# Nanobody variants against a YqcC-like domain-containing protein

Target, a YqcC-like domain-containing protein from Gammaproteobacteria: MRDSAALAAALQELEGELRQWGLWSLEPPSAAQLASEAPFCADTLAFEQWLQWVFIPQVNQLLATGASLPGPCALRPMGEQAFVHLGRRQTGLLAVLARIDRHASTLVD

Starting nanobody, numbered sequentially along the chain: QLQLVESGGGLVQAGGSMRLSCAASREFLNYLVGWHRQAPGKQRELVALITRGGTIYADSVKGRFTISRDNTKNTVYLQMNSLKVEDTAVYYCAALDLVWNERYWGQGTQVTVSS

Computed backbone of the complex, before any changes:
């Protein structure tokens, strides 16, 4: 079994990368932004905001309860679009997103 | 997988108060959670939402209804004050998974407001 510990560690690495590049915010999004039903809250949140305030907490909660994931992740492609402005600095971020996608695939129902 | 069970509905006179509860089968803190209602012959409509960033209310219930959460009990509440006959509806708890966009509904609880 590809284990939940590897995914949890990858989520911690993701937080570290976001913090390193100034993409980790201290202020949560507004209630209206978080009420978006669009995929990835694409109409109200930057991708790094969605990772910080929606994705990481939700997956950590599922892992803490032993729940399987409802579906696969495709974070690497989203990061390629969202982090283009970092140039080569995005390499570490994209690598972590790819690892999350791989580990998550082993935990889907 | 996530199961939601509403309770607390019933008959109440106009001007009265009632509190609905929505208990979840597991933690749903990070879901978009709220209450909807459906009156006879009408479409289901949003009543209130609770997020980590705060709460959102339909205009028709602002100042009268309050949504709240008890994370230790995996439960969301709707406190309904100053009830009106037009608040009569089946009230549904809903939770939306914002990562995978899956929505979970309870079976509903009837609220009837008599004049």
């Amino acid at each position: 079994m590809r284990d939940s510990a590897a995914l949890a560690a990858a989520l911690q690495e993701l937080e570290g990368e976001l913090r390193q590049w100034g993409l980790w915010s201290l202020e949560p999004p507004s209630a209206a932004q978080l009420a978006s039903e669009a995929p990835f809250c694409a109409d109200t949140l930057a991708f790094e905001q969605w990772l910080q305030w929606v994705f990481i907490p939700q997956v950590n909660q599922l892992l803490a309860t032993g729940a399987s994931l409802p579906g696969p992740c495709a974070l690497r492609p989203m990061g390629e679009q969202a982090f283009v402005h970092l140039g080569r600095r995005q390499t570490g971020l994209l690598a972590v997103l790819a690892r999350i996608d791989r580990h998550a695939s082993t935990l889907v129902d | 997988q996530l199961q939601l069970v509403e309770s607390g509905g019933g008959l109440v006179q106009a001007g009265g108060s009632m509190r609905l509860s929505c208990a979840a089968s597991r933690e749903f803190l990070n879901y978009l959670v709220g209450w909807h209602r459906q009156a006879p012959g009408k479409q289901r409509e949003l009543v209130a939402l609770i997020t980590r960033g705060g709460t959102i209310y339909a205009d028709s219930v602002k100042g009268r209804f309050t949504i709240s959460r008890d994370n230790t009990k995996n439960t969301v509440y709707l406190q309904m004050n100053s009830l009106k006959v037009e608040d009569t509806a089946v009230y549904y708890c809903a939770a939306l998974d914002l990562v995978w966009n899956e929505r979970y509904w309870g079976q509903g609880t009837q609220v009837t407001v008599s004049s």

All complexes here are modeled, and the binding outcomes drawn from them are predictions, not measurements.

## The target's E37 loop, Q61 helix and P70 loop

The binder mutation L96H, in CDR3, leaves predicted affinity about the same. Leucine rests against target E37, while histidine finds no lasting partner, which suggests that this packing contributes little. The starting design remains the running best.

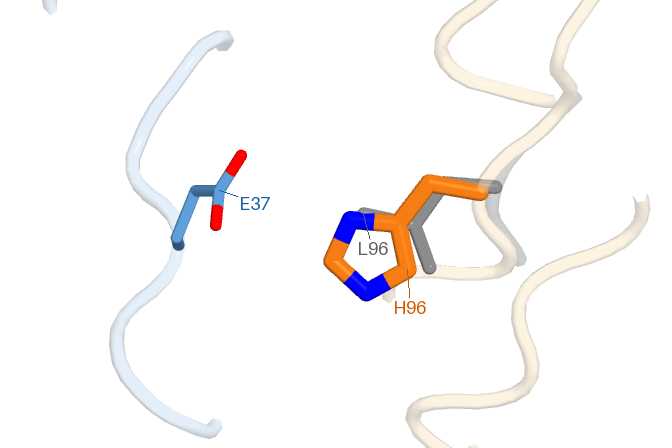
L96H beside target E37, with the old side chain in gray, the new one in orange and the target in blue. These views use one predicted model apiece and draw its polar contacts as dashes; some don't hold up in repeat predictions, and the text doesn't count them.

N30F in CDR1 and G53Q in CDR2 together increase predicted affinity greatly, and this variant becomes the running best. F30 gives up the asparagine's hydrogen bonds to target P57 and Q61 and lies against P57, Q58 and Q61. Q53 packs against target P28, A31 and L34, where glycine only grazed the surface. Binder D97 and L98 also gain hydrogen bonds, to target Q58 and W50 respectively. Burying more surface plausibly outweighs the lost bonds, though neither mutation can be credited alone.

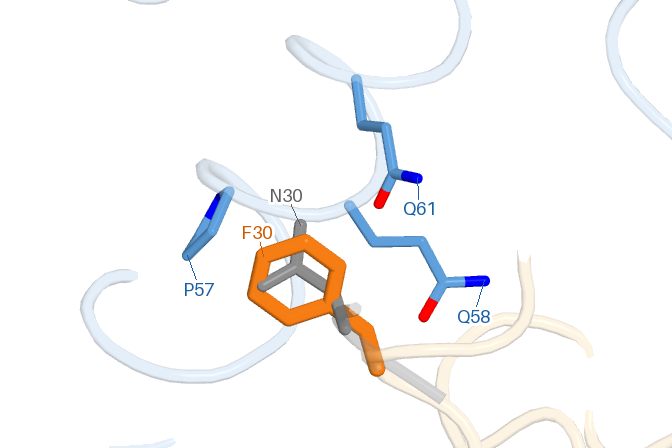
N30F with target P57, Q58 and Q61.

With E102R in CDR3, computed binding holds roughly level. Glutamate has no stable contact, whereas arginine reaches target P70 and hydrogen bonds to its backbone. The added contact brings no evident benefit, and the mutation is not kept.

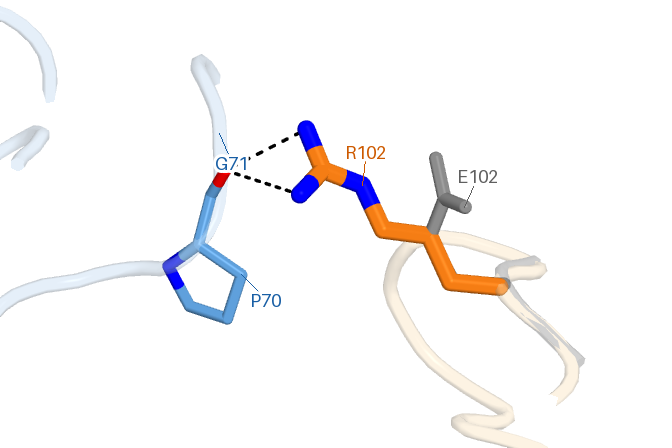
E102R near target P70 and G71.

Combining F30S in CDR1 with W100S in CDR3 is predicted to weaken binding severely. The variant cannot be placed reliably on the target. In the running best, F30 covers the Q61 helix, while W100 lies against target L62, L69, P70 and G71 and hydrogen bonds to the backbone of G71 and P72. Serines are probably too small to replace these rings, and both aromatics stay.

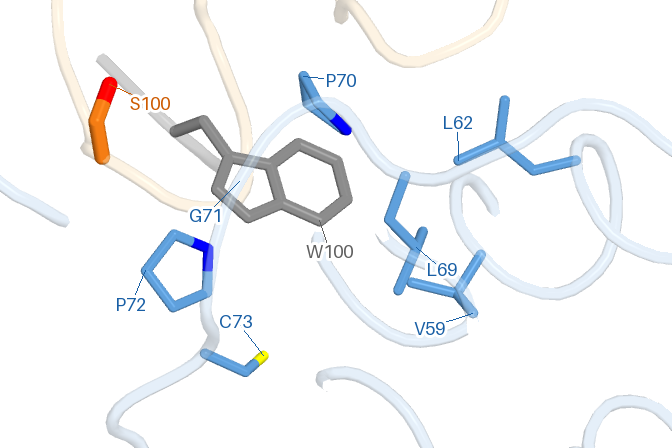
W100S with target L62, L69, P70, G71 and P72.

## CDR3 and its neighbors at target S36 to F40 and Q58

Computed binding goes up with L32A in CDR1 and L96K in CDR3, and both join the running best. A32 loses the leucine's contact with target A35, which binder L49 now covers. K96 trades packing against target E37 for hydrogen bonds to the backbone of S36 and E37. Lysine's long, amine-tipped side chain suits a loop's exposed carbonyls, a likely part of the gain.

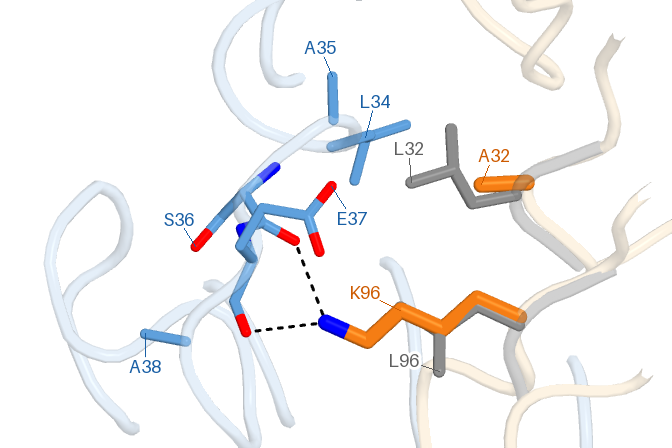
L96K and L32A along target L34 to A38.

T55R in CDR2 paired with D97S in CDR3 decreases predicted affinity sharply, so neither is kept. Position 55 only brushes target A31 with either side chain. S97 loses the aspartate's hydrogen bond to target Q58, and binder N101 stops packing against target F40. The contacts point toward position 97, although this variant does not isolate it.

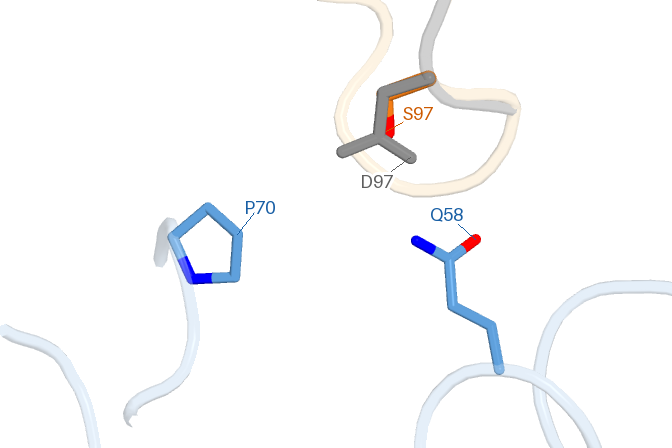
D97S with target Q58 and P70.

N101Y, in CDR3, is predicted to weaken binding and is set aside. Both residues pack against target P39 and F40 and hydrogen bond to the F40 backbone. Nearby, binder K96 exchanges its bond to the backbone of target E37 for a salt bridge with that residue. These contacts do not clearly explain the decline.

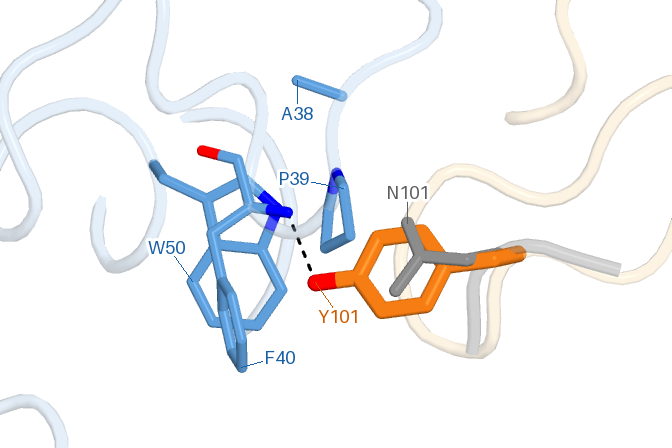
N101Y among target A38, P39, F40 and W50.

When E27N in CDR1 accompanies K96L in CDR3, computed binding goes down, and the running best stands. N27 still hydrogen bonds to target Q61 but no longer packs against it. L96 leans on target E37, with a side chain that cannot replace lysine's hydrogen bonds. The result fits a preference for a long hydrogen bond donor at 96, though E27N may contribute.

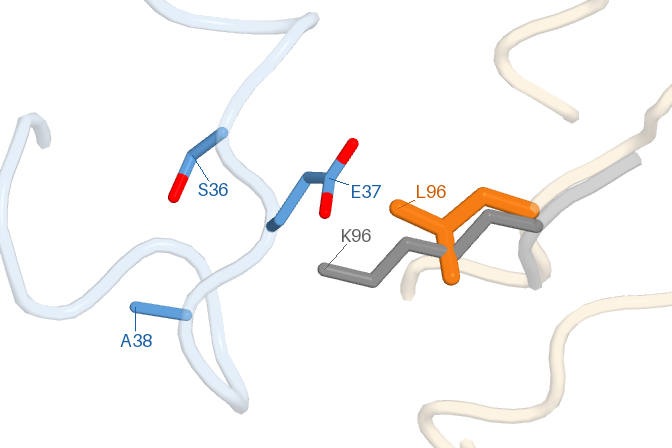
K96L beside target S36, E37 and A38.

## CDR1 and CDR2 around target W53

F30W in CDR1 plus G54Y in CDR2 brings a large decrease in predicted affinity, and both are dropped. The binder shifts on the target: W30 leaves target P57 and Q58 to lie against Q61, L62 and P70, while Y54 settles against target W53 and P57 and bonds to the W53 backbone. Binder E27 loses its hydrogen bond to target Q61, and T51 its packing against target L34. The added bulk may be incompatible with the earlier fit.

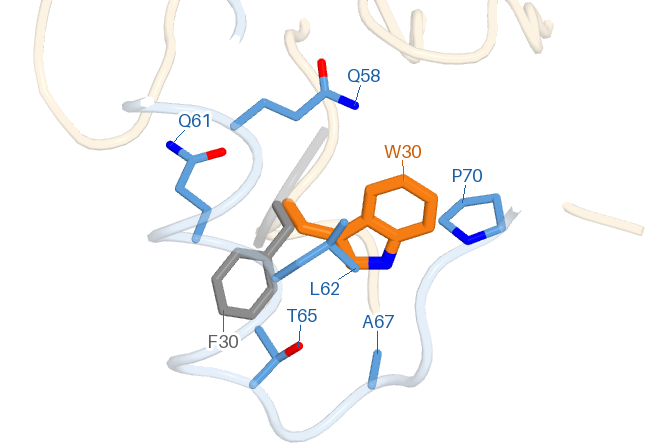
F30W with target Q58, Q61, L62 and P70, the old binder overlaid on the new pose.

R52S, in CDR2, is predicted to strengthen binding and enters the running best. Arginine by now only skims target W53, and serine makes similarly faint contact with target L34, so the contacts offer little explanation. Removing a large, charged side chain that has no good partner may ease the fit.

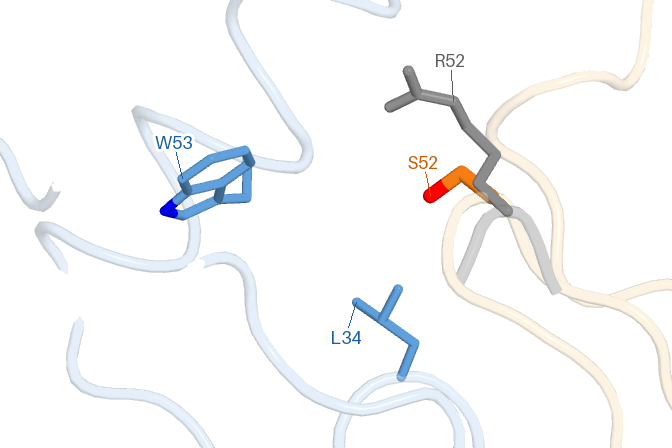
R52S with target L34 and W53.

## The target's E37 loop and the helical surface from W50 to T65

Computed binding goes down steeply with K96G in CDR3, so lysine stays. Glycine loses the hydrogen bonds to the backbone of target S36, E37 and A38, and the salt bridge from binder R103 to target E37 disappears too. Since leucine and histidine fared alike earlier, lysine's reach to the backbone seems to be its advantage. Glycine may also loosen CDR3.

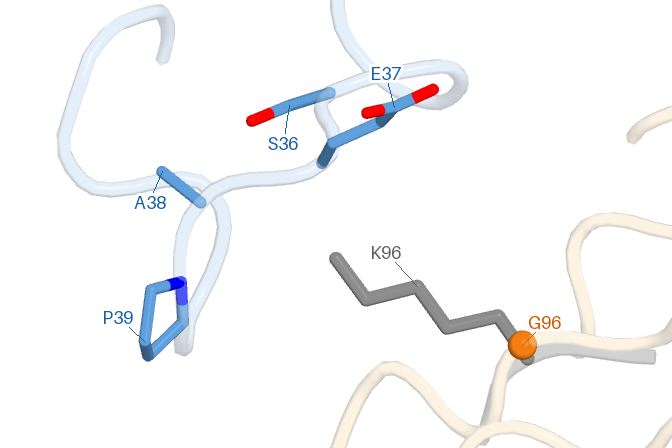
K96G along target S36 to P39.

Predicted affinity increases with the CDR1 pair L29Q and V33A, giving a new running best. Q29 packs against target Q61, a polar residue that leucine hardly reached. Position 33 has no persistent target contact before or after, so any effect there is probably indirect. Binder Y31 and T51 gain packing against target Q58 and A31 respectively, suggesting that the loops sit more snugly.

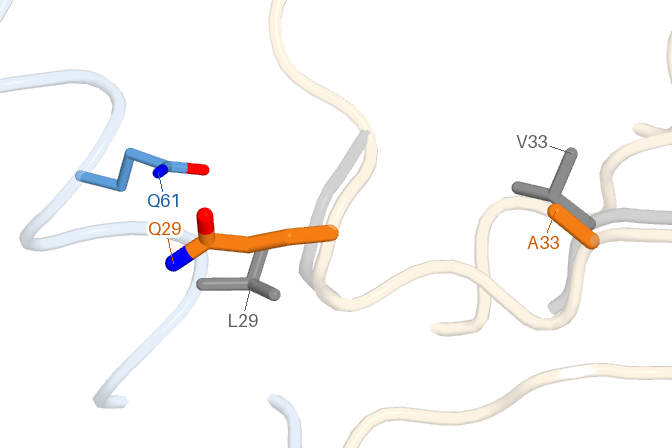
L29Q and V33A with target Q61.

The CDR3 mutations D97R and R103Y are predicted to weaken binding drastically and are not carried forward. No dependable model of the complex emerges. In the running best, D97 hydrogen bonds to target Q58 and R103 forms a salt bridge with target E37. Reversing one charge and removing the other probably disrupts both links, in unknown proportions.

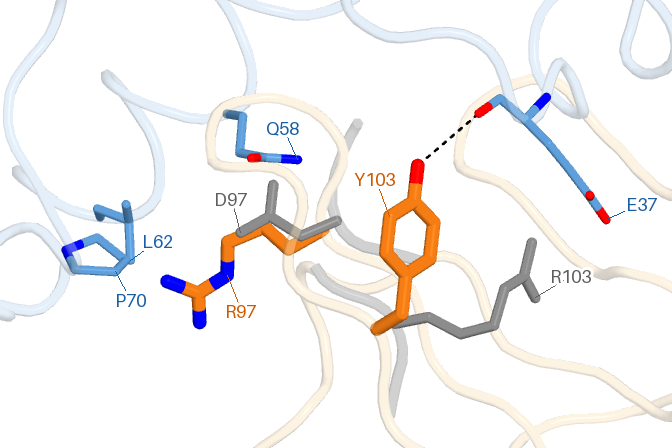
D97R and R103Y with target E37, Q58, L62 and P70.

E27D, in CDR1, makes little difference to computed binding, and E27 is retained. The shorter acid scarcely reaches target Q61, and binder Q29 also loses its packing there. Neither contact appears essential, which cautions against attributing the earlier gain to Q29's packing alone.

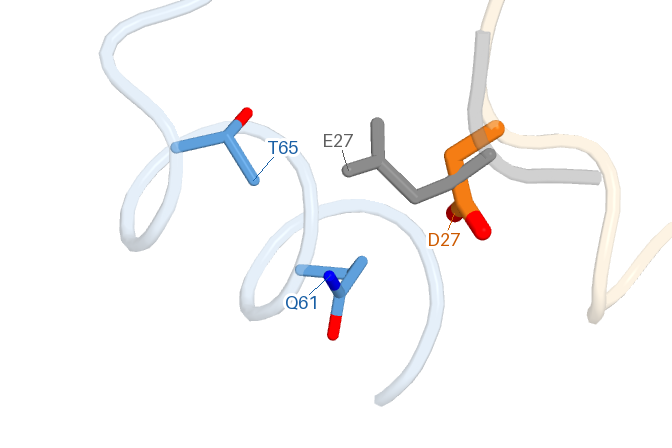
E27D near target Q61 and T65.

With Y31H in CDR1 and D97H in CDR3, predicted affinity decreases greatly, and the running best is unchanged. Target Q58 loses both the tyrosine's packing and the aspartate's hydrogen bond, as the histidines only graze it. Binder K96 and N101 also lose some contact with the target's E37 loop. Q58 appears to be an important partner that these histidines serve poorly.

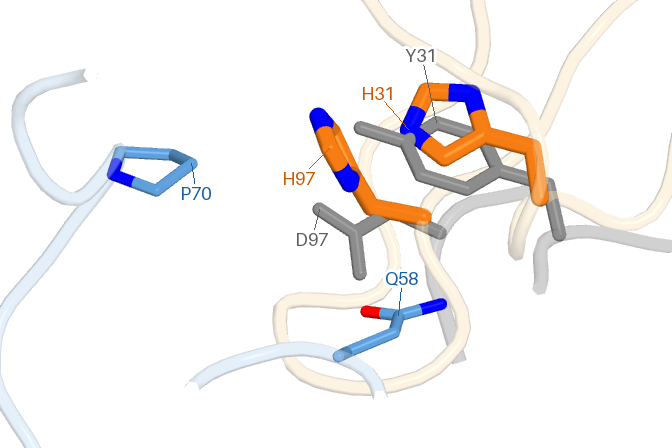
D97H and Y31H with target Q58 and P70.

V99M, in CDR3, sends computed binding far down and is discarded. Valine nestles among target W50, V54, F55 and Q58. Methionine reaches target V59 but loses V54, while binder Y31 and N101 lose packing against target Q58 and F40. Both side chains are hydrophobic, so shape is the likely issue: the site seems to suit compact, branched valine better than a longer chain.

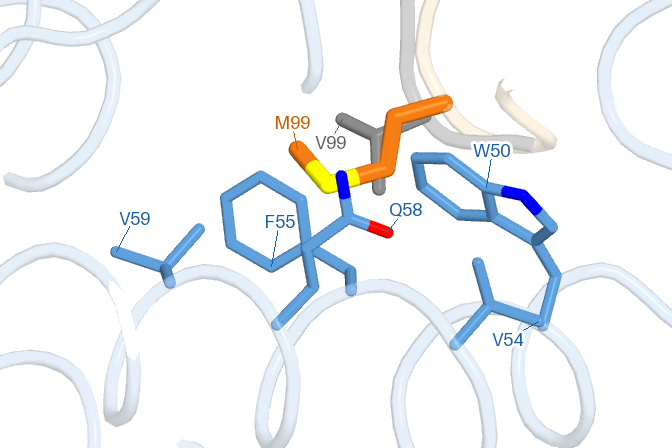
V99M among target W50, V54, F55, Q58 and V59.

E27R, in CDR1, leaves predicted affinity essentially unchanged and is not adopted. Arginine packs against target Q61, as glutamate does, and extends to T65. With acidic and basic residues faring alike, charge seems unimportant at this position.

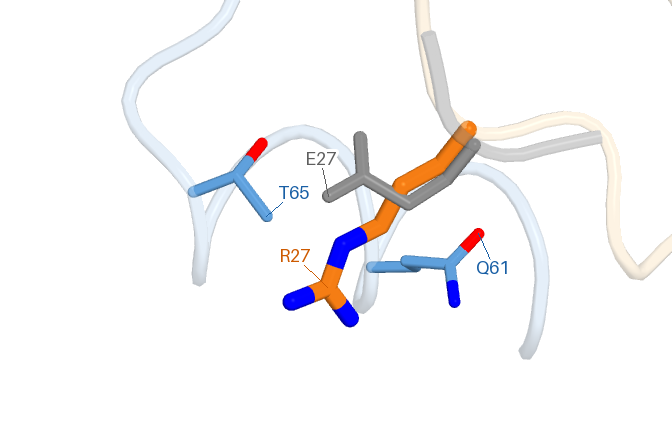
E27R beside target Q61 and T65.

## The whole interface

The best design overall carries L29Q, N30F, L32A, V33A, R52S, G53Q and L96K. Its interface is modeled with confidence, and it is predicted to bind far more strongly than the start.

Final sequence: QLQLVESGGGLVQAGGSMRLSCAASREFQFYAAGWHRQAPGKQRELVALITSQGTIYADSVKGRFTISRDNTKNTVYLQMNSLKVEDTAVYYCAAKDLVWNERYWGQGTQVTVSS

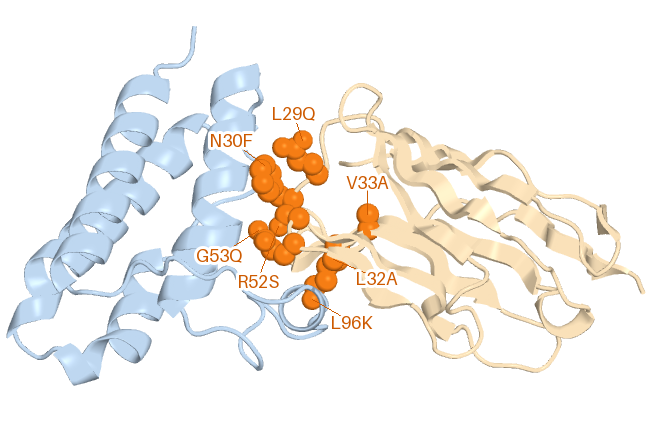
The final complex, with the target in pale blue, the binder in pale orange and side chains that differ from the start as orange spheres.

The predictions favor a hydrophobic CDR3 center: L98 against target L34, C41 and V54, a compact V99 beside W50 and F55, and a large W100 at the P70 loop. Around it they favor polar partners, with K96 bonding to the target backbone from S36 to A38, D97 to Q58, N101 to the F40 backbone and R103 to E37. In the other binder loops, they favor F30 and Y31 on the Q58 helix, Q53 near target P28 and L34, and serine over arginine at 52. Single mutations support the choices at 52, 96, 99 and 101, while the others rest on paired mutations or contacts alone.

The predictions disfavor glycine at binder position 96, methionine at 99, tyrosine at 101, serines at both 30 and 100, and added bulk at both 30 and 54. Every variant that replaces D97 is also predicted to bind far more weakly, though each carries a second mutation. Extra contacts from positions 27 and 102 bring no clear computed benefit.